The target is a cupin type-2 domain-containing protein from Pseudomonadota.

Target sequence: MQVKPLIAGDAMTLLEIHYAAGSGAQPHAHDHESVIYVVHGRIKTQIGTETHSLGAGDACRHPAGETHAVEALEDTVIVEIKSPPPHLGDLFGK

Starting antibody Fv, with heavy (HC) and light (LC) chains each numbered sequentially: VH: QVQLKESGPGLVAPSQSLSITCTVSGFSLTGYAVNWVRQPPGKGLEWLGMITSDGNPGYNSALKSRLSISKDNSKSQVFLKMNSLHTDDTARYYCARGYRASLDYWGQGTTLTVSS VL: DIQMTQSPASLSASVGETVTITCRASGNGDDLVAWYQQKQGKSPQLLVYYADELADGVPSRFSGSGSGTQYSLKINSLQPEDFGSYYCQHHELFPATFGGGTKLEIK

A model of the two together, with the target as the first chain:
């Protein structure tokens, strides 16, 4: 997983994230709300007990404090907006 | 050319441990997950577990207390270990590459017989 | 875990016929269903992924369909080389589950 901070505003930060096929994030939660848009590829997400498959052009929301997981089913590029803006160390951690 | 090849002991006594090595070529273990599947004689396919490109293993819940999956990226090898073997563990064991929520390349499989 | 109930368990058909094999998922599926062919004594081979996408090199007489809880593999104009066993598989977050299999025999 590679993270490119694209732009940071006062209320939110836009990231570009690259996943290799078969990579992902185990179930975790954070205090930021996130919105994700799939640029290309495909991911499977779990948000609470619900799962979704997202391809290019699809989007989803990860509520603040909600446990979520991500698996890249192919080489995948997403953009992610986080609010409130995270610390720099938090970007590379999660 | 994507290839996977299993290598194992062939015959093992009950209560012993199984170790099988999957050697891959034509792709990097850092770019794909690898899965383990077995097939008892005359029966269907049973998923055992997998290891992600990031090195995180996952297991069939019914078997997870006996299974361990690991890999060595630099050697292009994935390892399956199963403890406390029973005669019911007699099967052909496959490794397969995970891609697009599917298993797109399979090894030839290696037969394990668990017998006294 | 989602279970896949595959039917029929066995099927006999003649060359040139069209056959359909089905899988039912025990819970909400997200169309991450794959189909495999296994000829006697050989390793499985991928036919279909994402429920309806044909894998490279697979003849167009094979097709997958379905969504939600119901999935099908259809073989049009059955050829002698098509007999063998067929398996569906659902992909959970990282783990996978196979259906029980279908043995396709030629009359």
């Amino acid at each position: 997983m590679q993270v490119k901070p694209l732009i940071a505003g006062d209320a939110m930060t836009l990231l570009e994230i690259h996943y290799a096929a078969g990579s992902g994030a185990q179930p975790h939660a954070h205090d930021h709300e996130s919105v994700i848009y799939v640029v290309h590829g495909r991911i499977k997400t779990q948000i609470g007990t619900e799962t979704h498959s997202l391809g290019a052009g699809d989007a989803c929301r990860h509520p603040a404090g909600e446990t979520h997981a991500v698996e890249a089913l192919e080489d995948t590029v997403i953009v992610e907006i986080k609010s409130p803006p995270p610390h720099l160390g938090d970007l590379f951690g999660k | 050319q994507v290839q996977l090849k299993e290598s194992g002991p062939g015959l093992v006594a009950p209560s012993q441990s199984l170790s099988i090595t999957c050697t891959v070529s034509g792709f990097s273990l850092t770019g794909y997950a690898v899965n383990w599947v077995r097939q008892p004689p005359g029966k269907g396919l049973e998923w055992l577990g997998m290891i992600t490109s990031d090195g995180n293993p996952g297991y069939n819940s019914a078997l997870k207390s006996r299974l361990s999956i690991s890999k060595d990226n630099s050697k292009s090898q994935v390892f399956l270990k199963m403890n406390s073997l029973h005669t019911d563990d007699t099967a052909r064991y496959y490794c397969a590459r995970g891609y697009r929520a599917s298993l797109d390349y399979w090894g030839q499989g290696t037969t394990l017989t668990v017998s006294s | 875990d989602i279970q896949m109930t595959q039917s029929p368990a066995s099927l006999s058909a003649s060359v040139g016929e069209t056959v359909t094999i089905t899988c039912r998922a025990s819970g909400n599926g997200d169309d991450l269903v794959a189909w495999y062919q296994q000829k006697q004594g050989k390793s499985p081979q991928l036919l279909v992924y994402y429920a309806d996408e044909l894998a490279d090199g697979v003849p167009s007489r094979f097709s997958g369909s379905g969504s939600g809880t119901q999935y099908s593999l259809k073989i049009n104009s059955l050829q002698p080389e098509d007999f063998g066993s067929y398996y569906c598989q659902h992909h959970e977050l990282f783990p996978a589950t196979f259906g029980g299999g279908t043995k396709l025999e030629i009359k």

All structures and binding effects described here are computed predictions, not measurements.

## Mutant 1: LC Leu32

Aspartate goes in place of LC Leu32, a CDR-L1 residue that rests against target Lys44, Ser53 and Leu73. For this replacement, predicted binding is far lower, and the starting design remains the parent sequence. No reliable complex emerges. In this background, the aspartate presumably fails to make up for the leucine's lost packing.

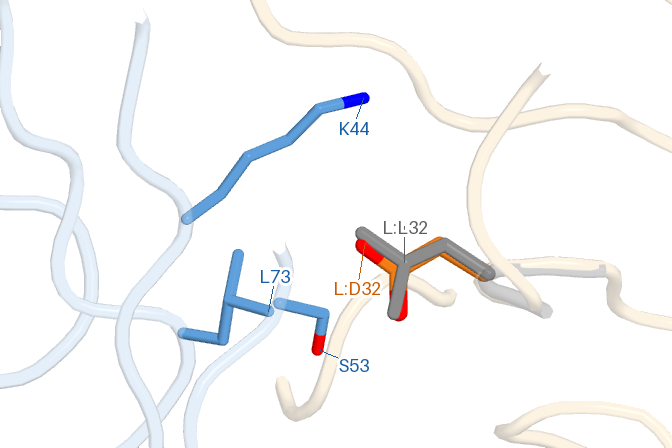
Aspartate in place of LC Leu32, overlaid on the parent's pose, with the old side chain gray, the new one orange, and target Lys44, Ser53 and Leu73 blue. Only one of the repeated predictions is pictured each time, with dashes for its possible hydrogen bonds; the discussion ignores those that don't recur across predictions.

## Mutant 2: LC His91

Lysine goes in place of LC His91 in CDR-L3. The histidine lies against target Glu71 and hydrogen-bonds to it, while its backbone bonds to target Lys44. Versus the parent sequence, this mutant is predicted to be the stronger binder, and it becomes the new parent.

The lysine keeps the backbone bond, forms a salt bridge with target Glu71 and reaches target Leu73. Nearby, LC Asp30 gains a hydrogen bond to target Thr51, and LC Leu93 meets target Val70. The likely advantage is that lysine offers the glutamate a full positive charge, whereas histidine is mostly neutral.

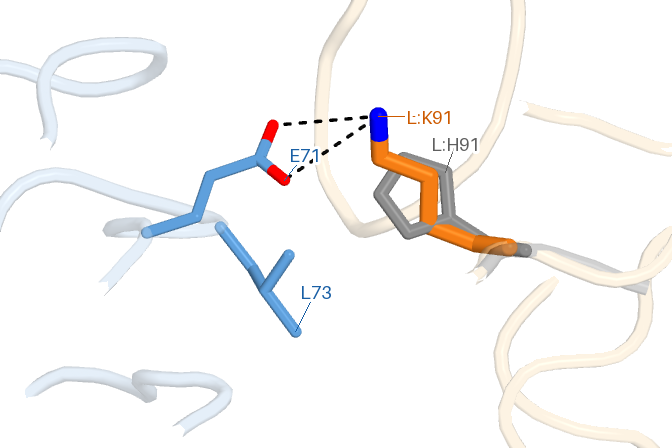
Lysine in place of LC His91, beside target Glu71 and Leu73.

## Mutant 3: HC Ser53

This mutant has lysine in place of HC Ser53, a CDR-H2 residue that hydrogen-bonds to the target backbone at Ala21, Gly22 and Ser23. From what the model says, the replacement likely diminishes binding greatly, so serine stays. The binding geometry becomes uncertain. A small hydroxyl group suits such a close approach to the main chain, where a long lysine probably cannot fit.

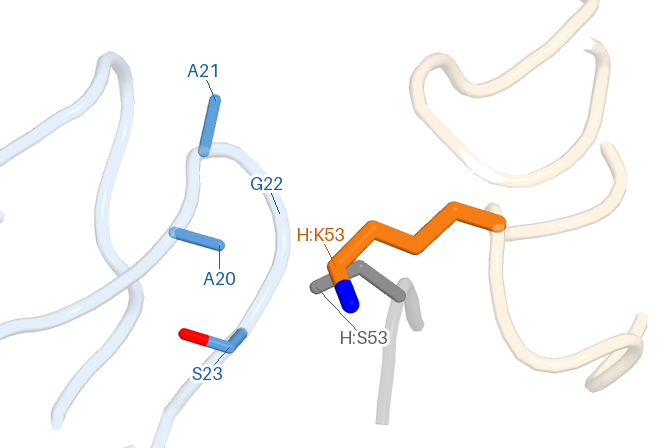
Lysine in place of HC Ser53, with target Ala20 through Ser23.

## Mutant 4: LC Lys91

Leucine goes in place of LC Lys91, which pairs with target Glu71 and also contacts target Lys44 and Leu73. Should this replacement be made, recognition of the target is expected to deteriorate sharply, and the parent keeps its lysine. The model finds no dependable placement for the mutant. Leucine could supply nonpolar contact, but it would likely leave the glutamate without a charged partner.

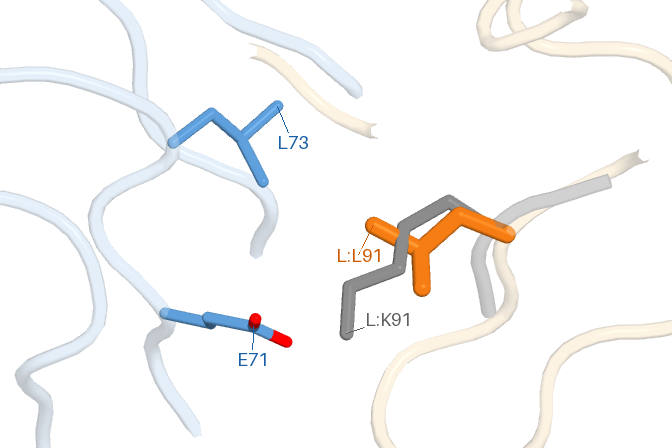
Leucine in place of LC Lys91, near target Glu71 and Leu73.

## Mutant 5: LC Asp30

Tyrosine goes in place of LC Asp30 in CDR-L1. The aspartate forms a salt bridge with target Lys44, hydrogen-bonds to target Thr51 and touches target Ser53. The mutant's computed affinity appears far lower than that of the parent sequence, which is retained. No clear bound arrangement is found, plausibly because tyrosine removes the charge pairing and adds a bulky ring.

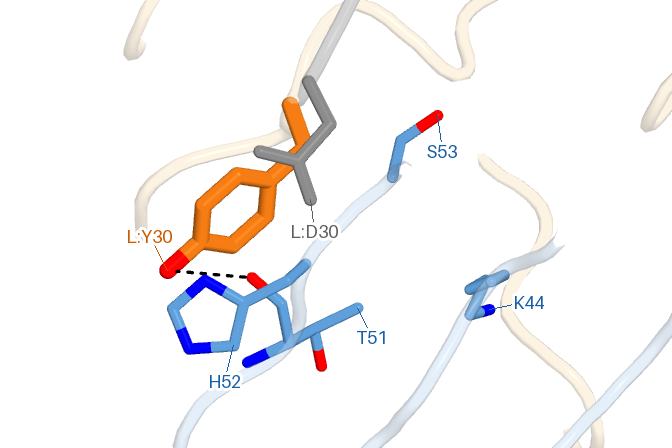
Tyrosine in place of LC Asp30, with target Lys44, Thr51, His52 and Ser53.

## Mutant 6: HC Thr52, HC Arg100 and LC Leu32

This mutant combines asparagine in place of HC Thr52, lysine in place of HC Arg100 and tyrosine in place of LC Leu32. The threonine grazes target Gly22 and Ser23. The arginine, in CDR-H3, has a salt bridge to target Glu74 and a backbone bond to target Leu73, while the leucine lies against target Lys44, Ser53 and Leu73.

For the combination, modelled binding is far lower, and nothing is carried forward. The complex is poorly defined. Crowding by tyrosine or the loss of arginine's broad charged group could contribute, but the effects cannot be separated.

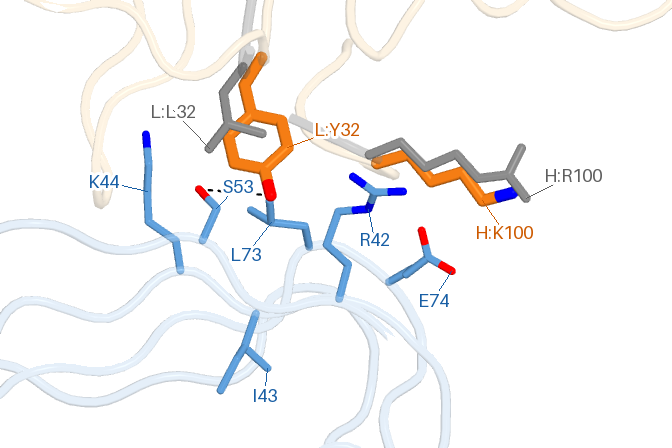
Tyrosine in place of LC Leu32 and lysine in place of HC Arg100, with target Arg42, Lys44, Ser53, Leu73 and Glu74.

## Mutant 7: HC Thr30, LC Tyr50 and LC Lys91

The replacements are valine in place of HC Thr30, tryptophan in place of LC Tyr50 and tyrosine in place of LC Lys91. The threonine hardly reaches target Ala20. LC Tyr50, in CDR-L2, leans on target Arg42 and hydrogen-bonds to target Glu74, and the lysine pairs with target Glu71.

Versus the parent sequence, this is predicted to be a much weaker binder, and it is dropped. There is no trustworthy structure to inspect, though losing the lysine's charge or the LC Tyr50 hydroxyl could matter.

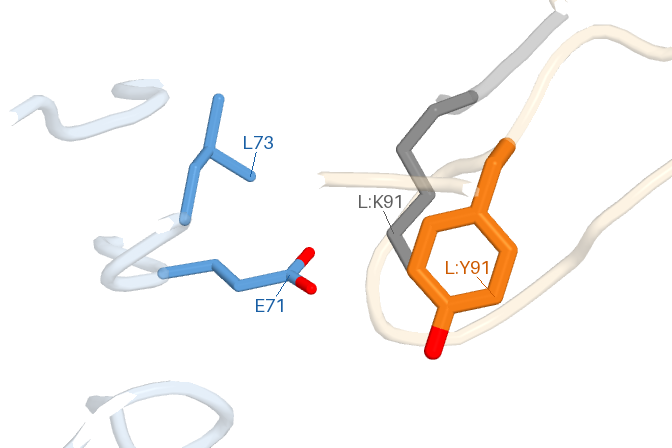
Tyrosine in place of LC Lys91, beside target Glu71 and Leu73.

## Mutant 8: HC Asp54, LC Lys91 and LC Leu93

Leucine goes in place of HC Asp54, and asparagine in place of both LC Lys91 and LC Leu93. The aspartate touches target Ser23, the lysine bridges to target Glu71, and LC Leu93 covers target Lys44, Thr45 and Ala69 through Glu71.

According to the model, these replacements likely diminish binding severely, so the parent is unchanged. The mutant has no settled position on the target. CDR-L3 gives up both a charge and a hydrophobic side chain, which may explain the result, although no single replacement can be blamed.

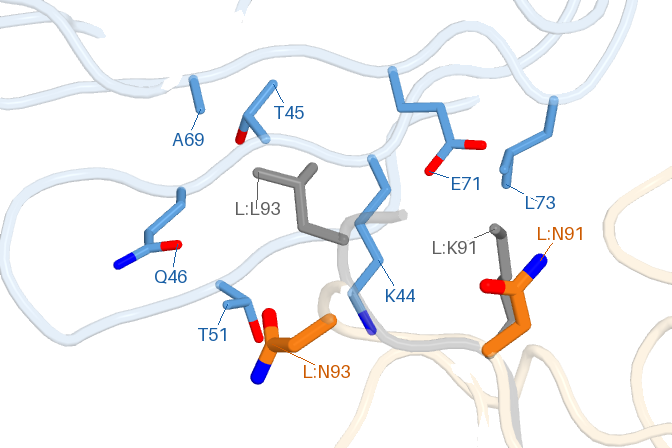
Asparagine in place of both LC Leu93 and LC Lys91, overlaid on the parent's pose near target Lys44, Gln46, Ala69, Glu71 and Leu73.

## Mutant 9: LC Leu32

Aspartate in place of LC Leu32 is tried again, now alongside LC Lys91. The leucine still rests on target Lys44, Ser53 and Leu73. Should the replacement be made here, recognition is predicted to improve, and this mutant becomes the parent sequence.

The aspartate forms salt bridges with target Arg42 and Lys44 and hydrogen-bonds to target Ser53. HC Asp54 and HC Asn56 gain bonds to the backbone of target Gly24, and HC Thr52 settles against target Ser23, while LC Asp30 loses its bond to target Thr51.

Only LC Lys91 distinguishes this sequence from mutant 1. The lysine may anchor the light chain or offset its added negative charge, allowing the aspartate to use the target's basic patch.

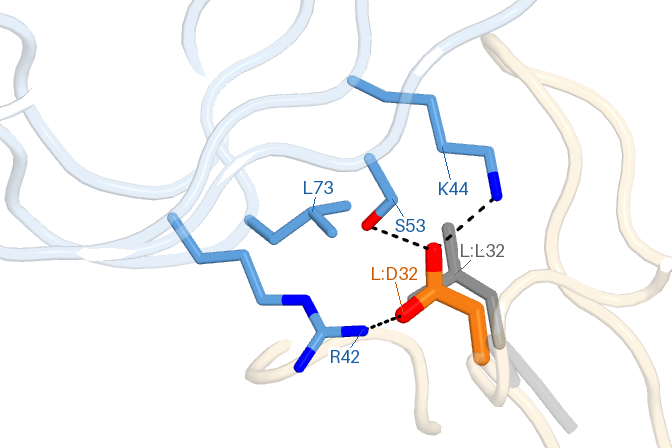
Aspartate in place of LC Leu32, with target Arg42, Lys44, Ser53 and Leu73.

## Mutant 10: HC Gly31, LC Asp30 and LC Phe94

This mutant has arginine in place of HC Gly31, tyrosine in place of LC Asp30 and aspartate in place of LC Phe94. The glycine brushes target Ala21. LC Asp30 pairs with target Lys44 and contacts target Arg42 and Ser53. The phenylalanine covers target Gly24 through Gln26 and Glu71, and its backbone bonds to that glutamate.

Predicted affinity is far below that of the parent sequence, which stays, and no credible complex results. The tyrosine was unfavorable alone in mutant 5 and may be so here, while a new acid near target Glu71 could add repulsion.

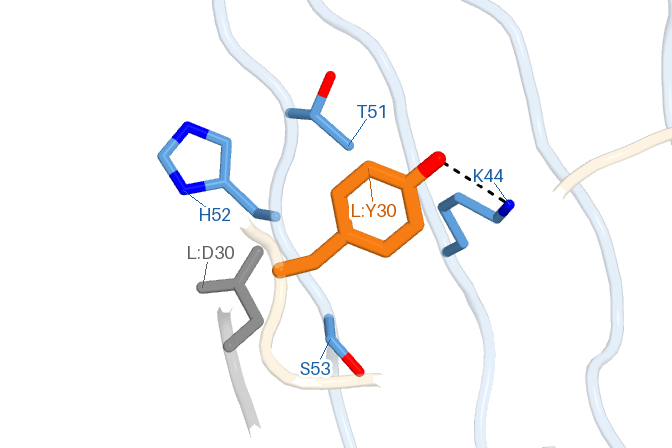
Tyrosine in place of LC Asp30, near target Lys44, Thr51, His52 and Ser53.

## Mutant 11: HC Tyr32, HC Pro57 and LC Phe94

Leucine goes in place of HC Tyr32, phenylalanine in place of HC Pro57 and glutamine in place of LC Phe94. The tyrosine skims target Ala21 and Gly22, and the proline's backbone bonds to target Gln26. LC Phe94 lies across target Gly24 through Gln26 and Glu71.

For this set, computed binding is far lower, and none of it is kept. The model cannot place the antibody reliably. Loss of the LC Phe94 ring, shared with mutant 10, is one possible cause, and a change in CDR-H2 shape without its proline is another.

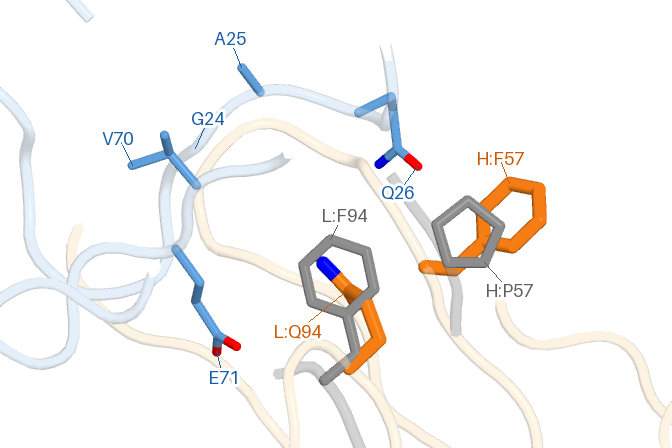
Glutamine in place of LC Phe94 and phenylalanine in place of HC Pro57, with target Gly24 through Gln26, Val70 and Glu71.

## Mutant 12: HC Tyr99, LC Lys91 and LC Glu92

The replacements are asparagine in place of HC Tyr99, histidine in place of LC Lys91 and aspartate in place of LC Glu92. The tyrosine sits against target Ala21 and Glu74, and the lysine pairs with target Glu71. LC Glu92 has only marginal contact with target Lys44, Thr51 and Glu71.

Versus the parent sequence, the mutant is expected to be a far weaker binder and is set aside. Its bound structure is uncertain. It recreates the LC His91 and LC Asp32 combination of mutant 1, a plausible cause, although the other replacements may contribute.

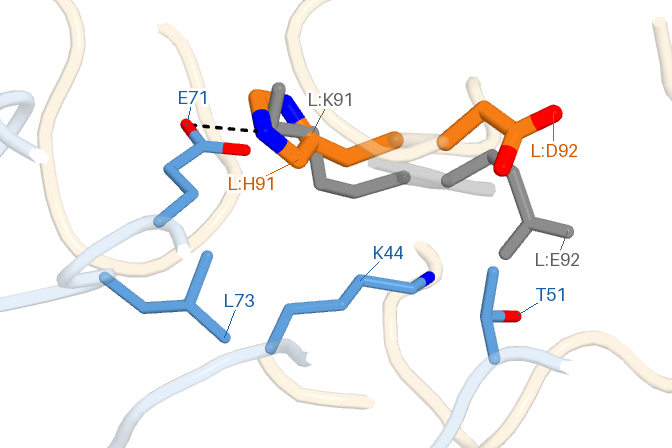
Histidine in place of LC Lys91 and aspartate in place of LC Glu92, with target Lys44, Thr51, Glu71 and Leu73.

## Mutant 13: HC Gly58, HC Tyr99 and LC Pro95

Serine goes in place of HC Gly58, aspartate in place of HC Tyr99 and threonine in place of LC Pro95. The tyrosine, in CDR-H3, rests on target Ala21 and Glu74, while the glycine and proline make no lasting target contact. From what the model says, the combination likely enhances binding greatly, and all three replacements enter the parent sequence.

The serine and threonine also lack steady contact, and the aspartate only grazes target Ala21, Leu73 and Glu74. HC Ala101 gains a backbone bond with target Leu73, and LC Tyr50 now presses on target Glu74. HC Ala33, Thr52 and Asn56 lose contacts along target Gly22 through Gly24. These shifts do not readily explain so large a gain. Altered loop shape may contribute, but no replacement can be credited individually.

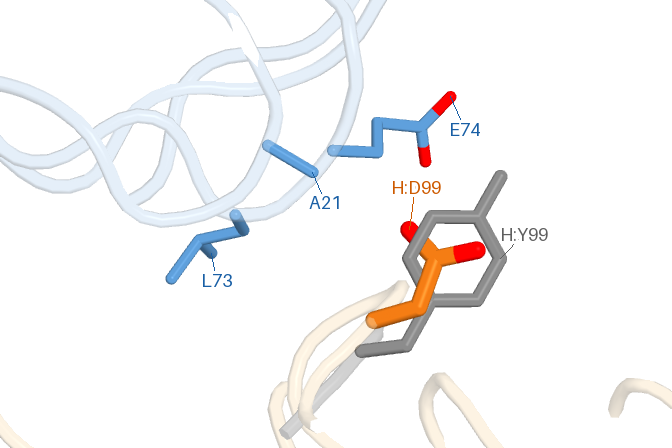
Aspartate in place of HC Tyr99, near target Ala21, Leu73 and Glu74.

## Mutant 14: LC Lys91

Tyrosine in place of LC Lys91 is now tried alone. The lysine has a salt bridge to target Glu71, a backbone bond to target Lys44 and contact with target Leu73. Should this replacement be made, recognition is predicted to deteriorate greatly, so lysine stays.

Tyrosine reaches the same residues but offers the glutamate a hydrogen bond instead of a salt bridge. LC Asp32 gains a salt bridge to target Arg42, and LC Glu92 engages target Lys44 and Thr51. Meanwhile, HC Ala101 loses its bond to target Leu73, and LC Leu93 leaves target Ala69. The added contacts apparently cannot compensate for these losses and the missing charge pair.

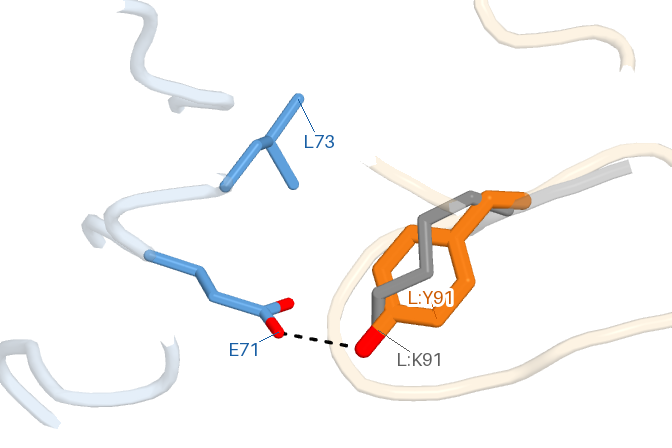
Tyrosine in place of LC Lys91, with target Glu71 and Leu73.

## Mutant 15: HC Ala101

Leucine goes in place of HC Ala101, a CDR-H3 residue that nestles against target Leu73 and shares a backbone hydrogen bond with it. Modelled affinity appears far lower than that of the parent sequence, which keeps alanine.

The backbone bond survives, but the packing is lost. HC Tyr32 leaves target Ala21 and HC Ser53 loses its bonds to target Ala21 and Gly22, although LC Asp32 gains a salt bridge to target Arg42. The larger side chain probably displaces the heavy chain from its close fit.

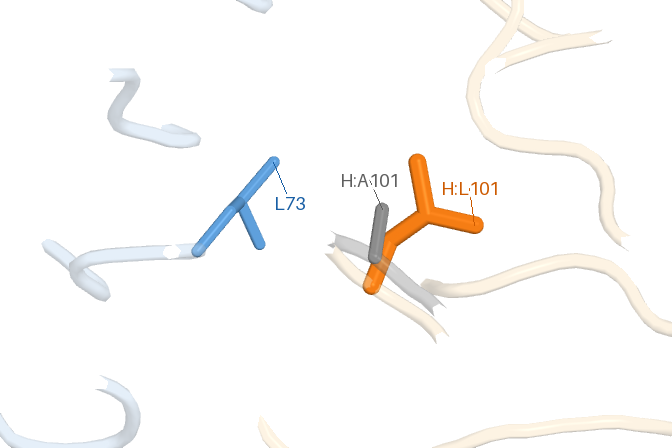
Leucine in place of HC Ala101, beside target Leu73.

## The resulting design

The best design is mutant 13, predicted to bind far better than the start. It carries HC Ser58, HC Asp99, LC Asp32, LC Lys91 and LC Thr95.

Its sequence: VH: QVQLKESGPGLVAPSQSLSITCTVSGFSLTGYAVNWVRQPPGKGLEWLGMITSDGNPSYNSALKSRLSISKDNSKSQVFLKMNSLHTDDTARYYCARGDRASLDYWGQGTTLTVSS VL: DIQMTQSPASLSASVGETVTITCRASGNGDDDVAWYQQKQGKSPQLLVYYADELADGVPSRFSGSGSGTQYSLKINSLQPEDFGSYYCQHKELFTATFGGGTKLEIK

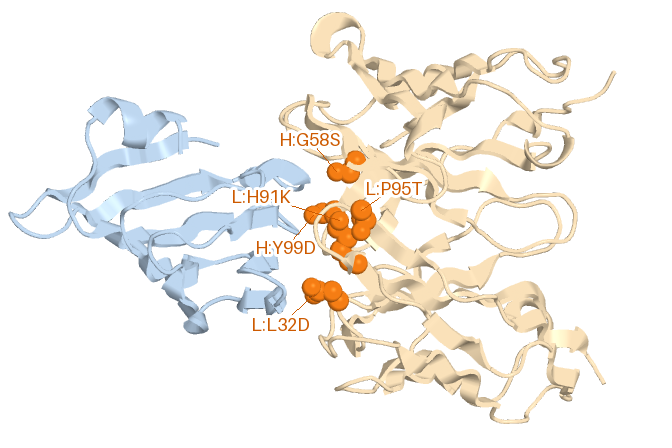
The whole final complex, with the target pale blue, the binder pale orange and side chains that differ from the start as orange spheres.

The predictions favor matched charges on the light chain: lysine at LC 91 for target Glu71, and aspartates at LC 30 and LC 32 for target Lys44. Aspartate at LC 32 is favored only with that lysine present. Around them, the best design retains hydrophobic LC Leu93 and LC Phe94, with LC Tyr50 against target Arg42 and Glu74, although none of these is tested alone.

On the heavy chain, the predictions favor small residues where the backbones meet: HC Ser53 along target Ala21 through Ser23, and HC Ala101, which joins HC Arg100 in bonding to target Leu73. HC Ser58, HC Asp99 and LC Thr95 are supported only as a set. The predictions argue against bulk at HC 53 or HC 101, tyrosine at LC 30, and an uncharged side chain at LC 91.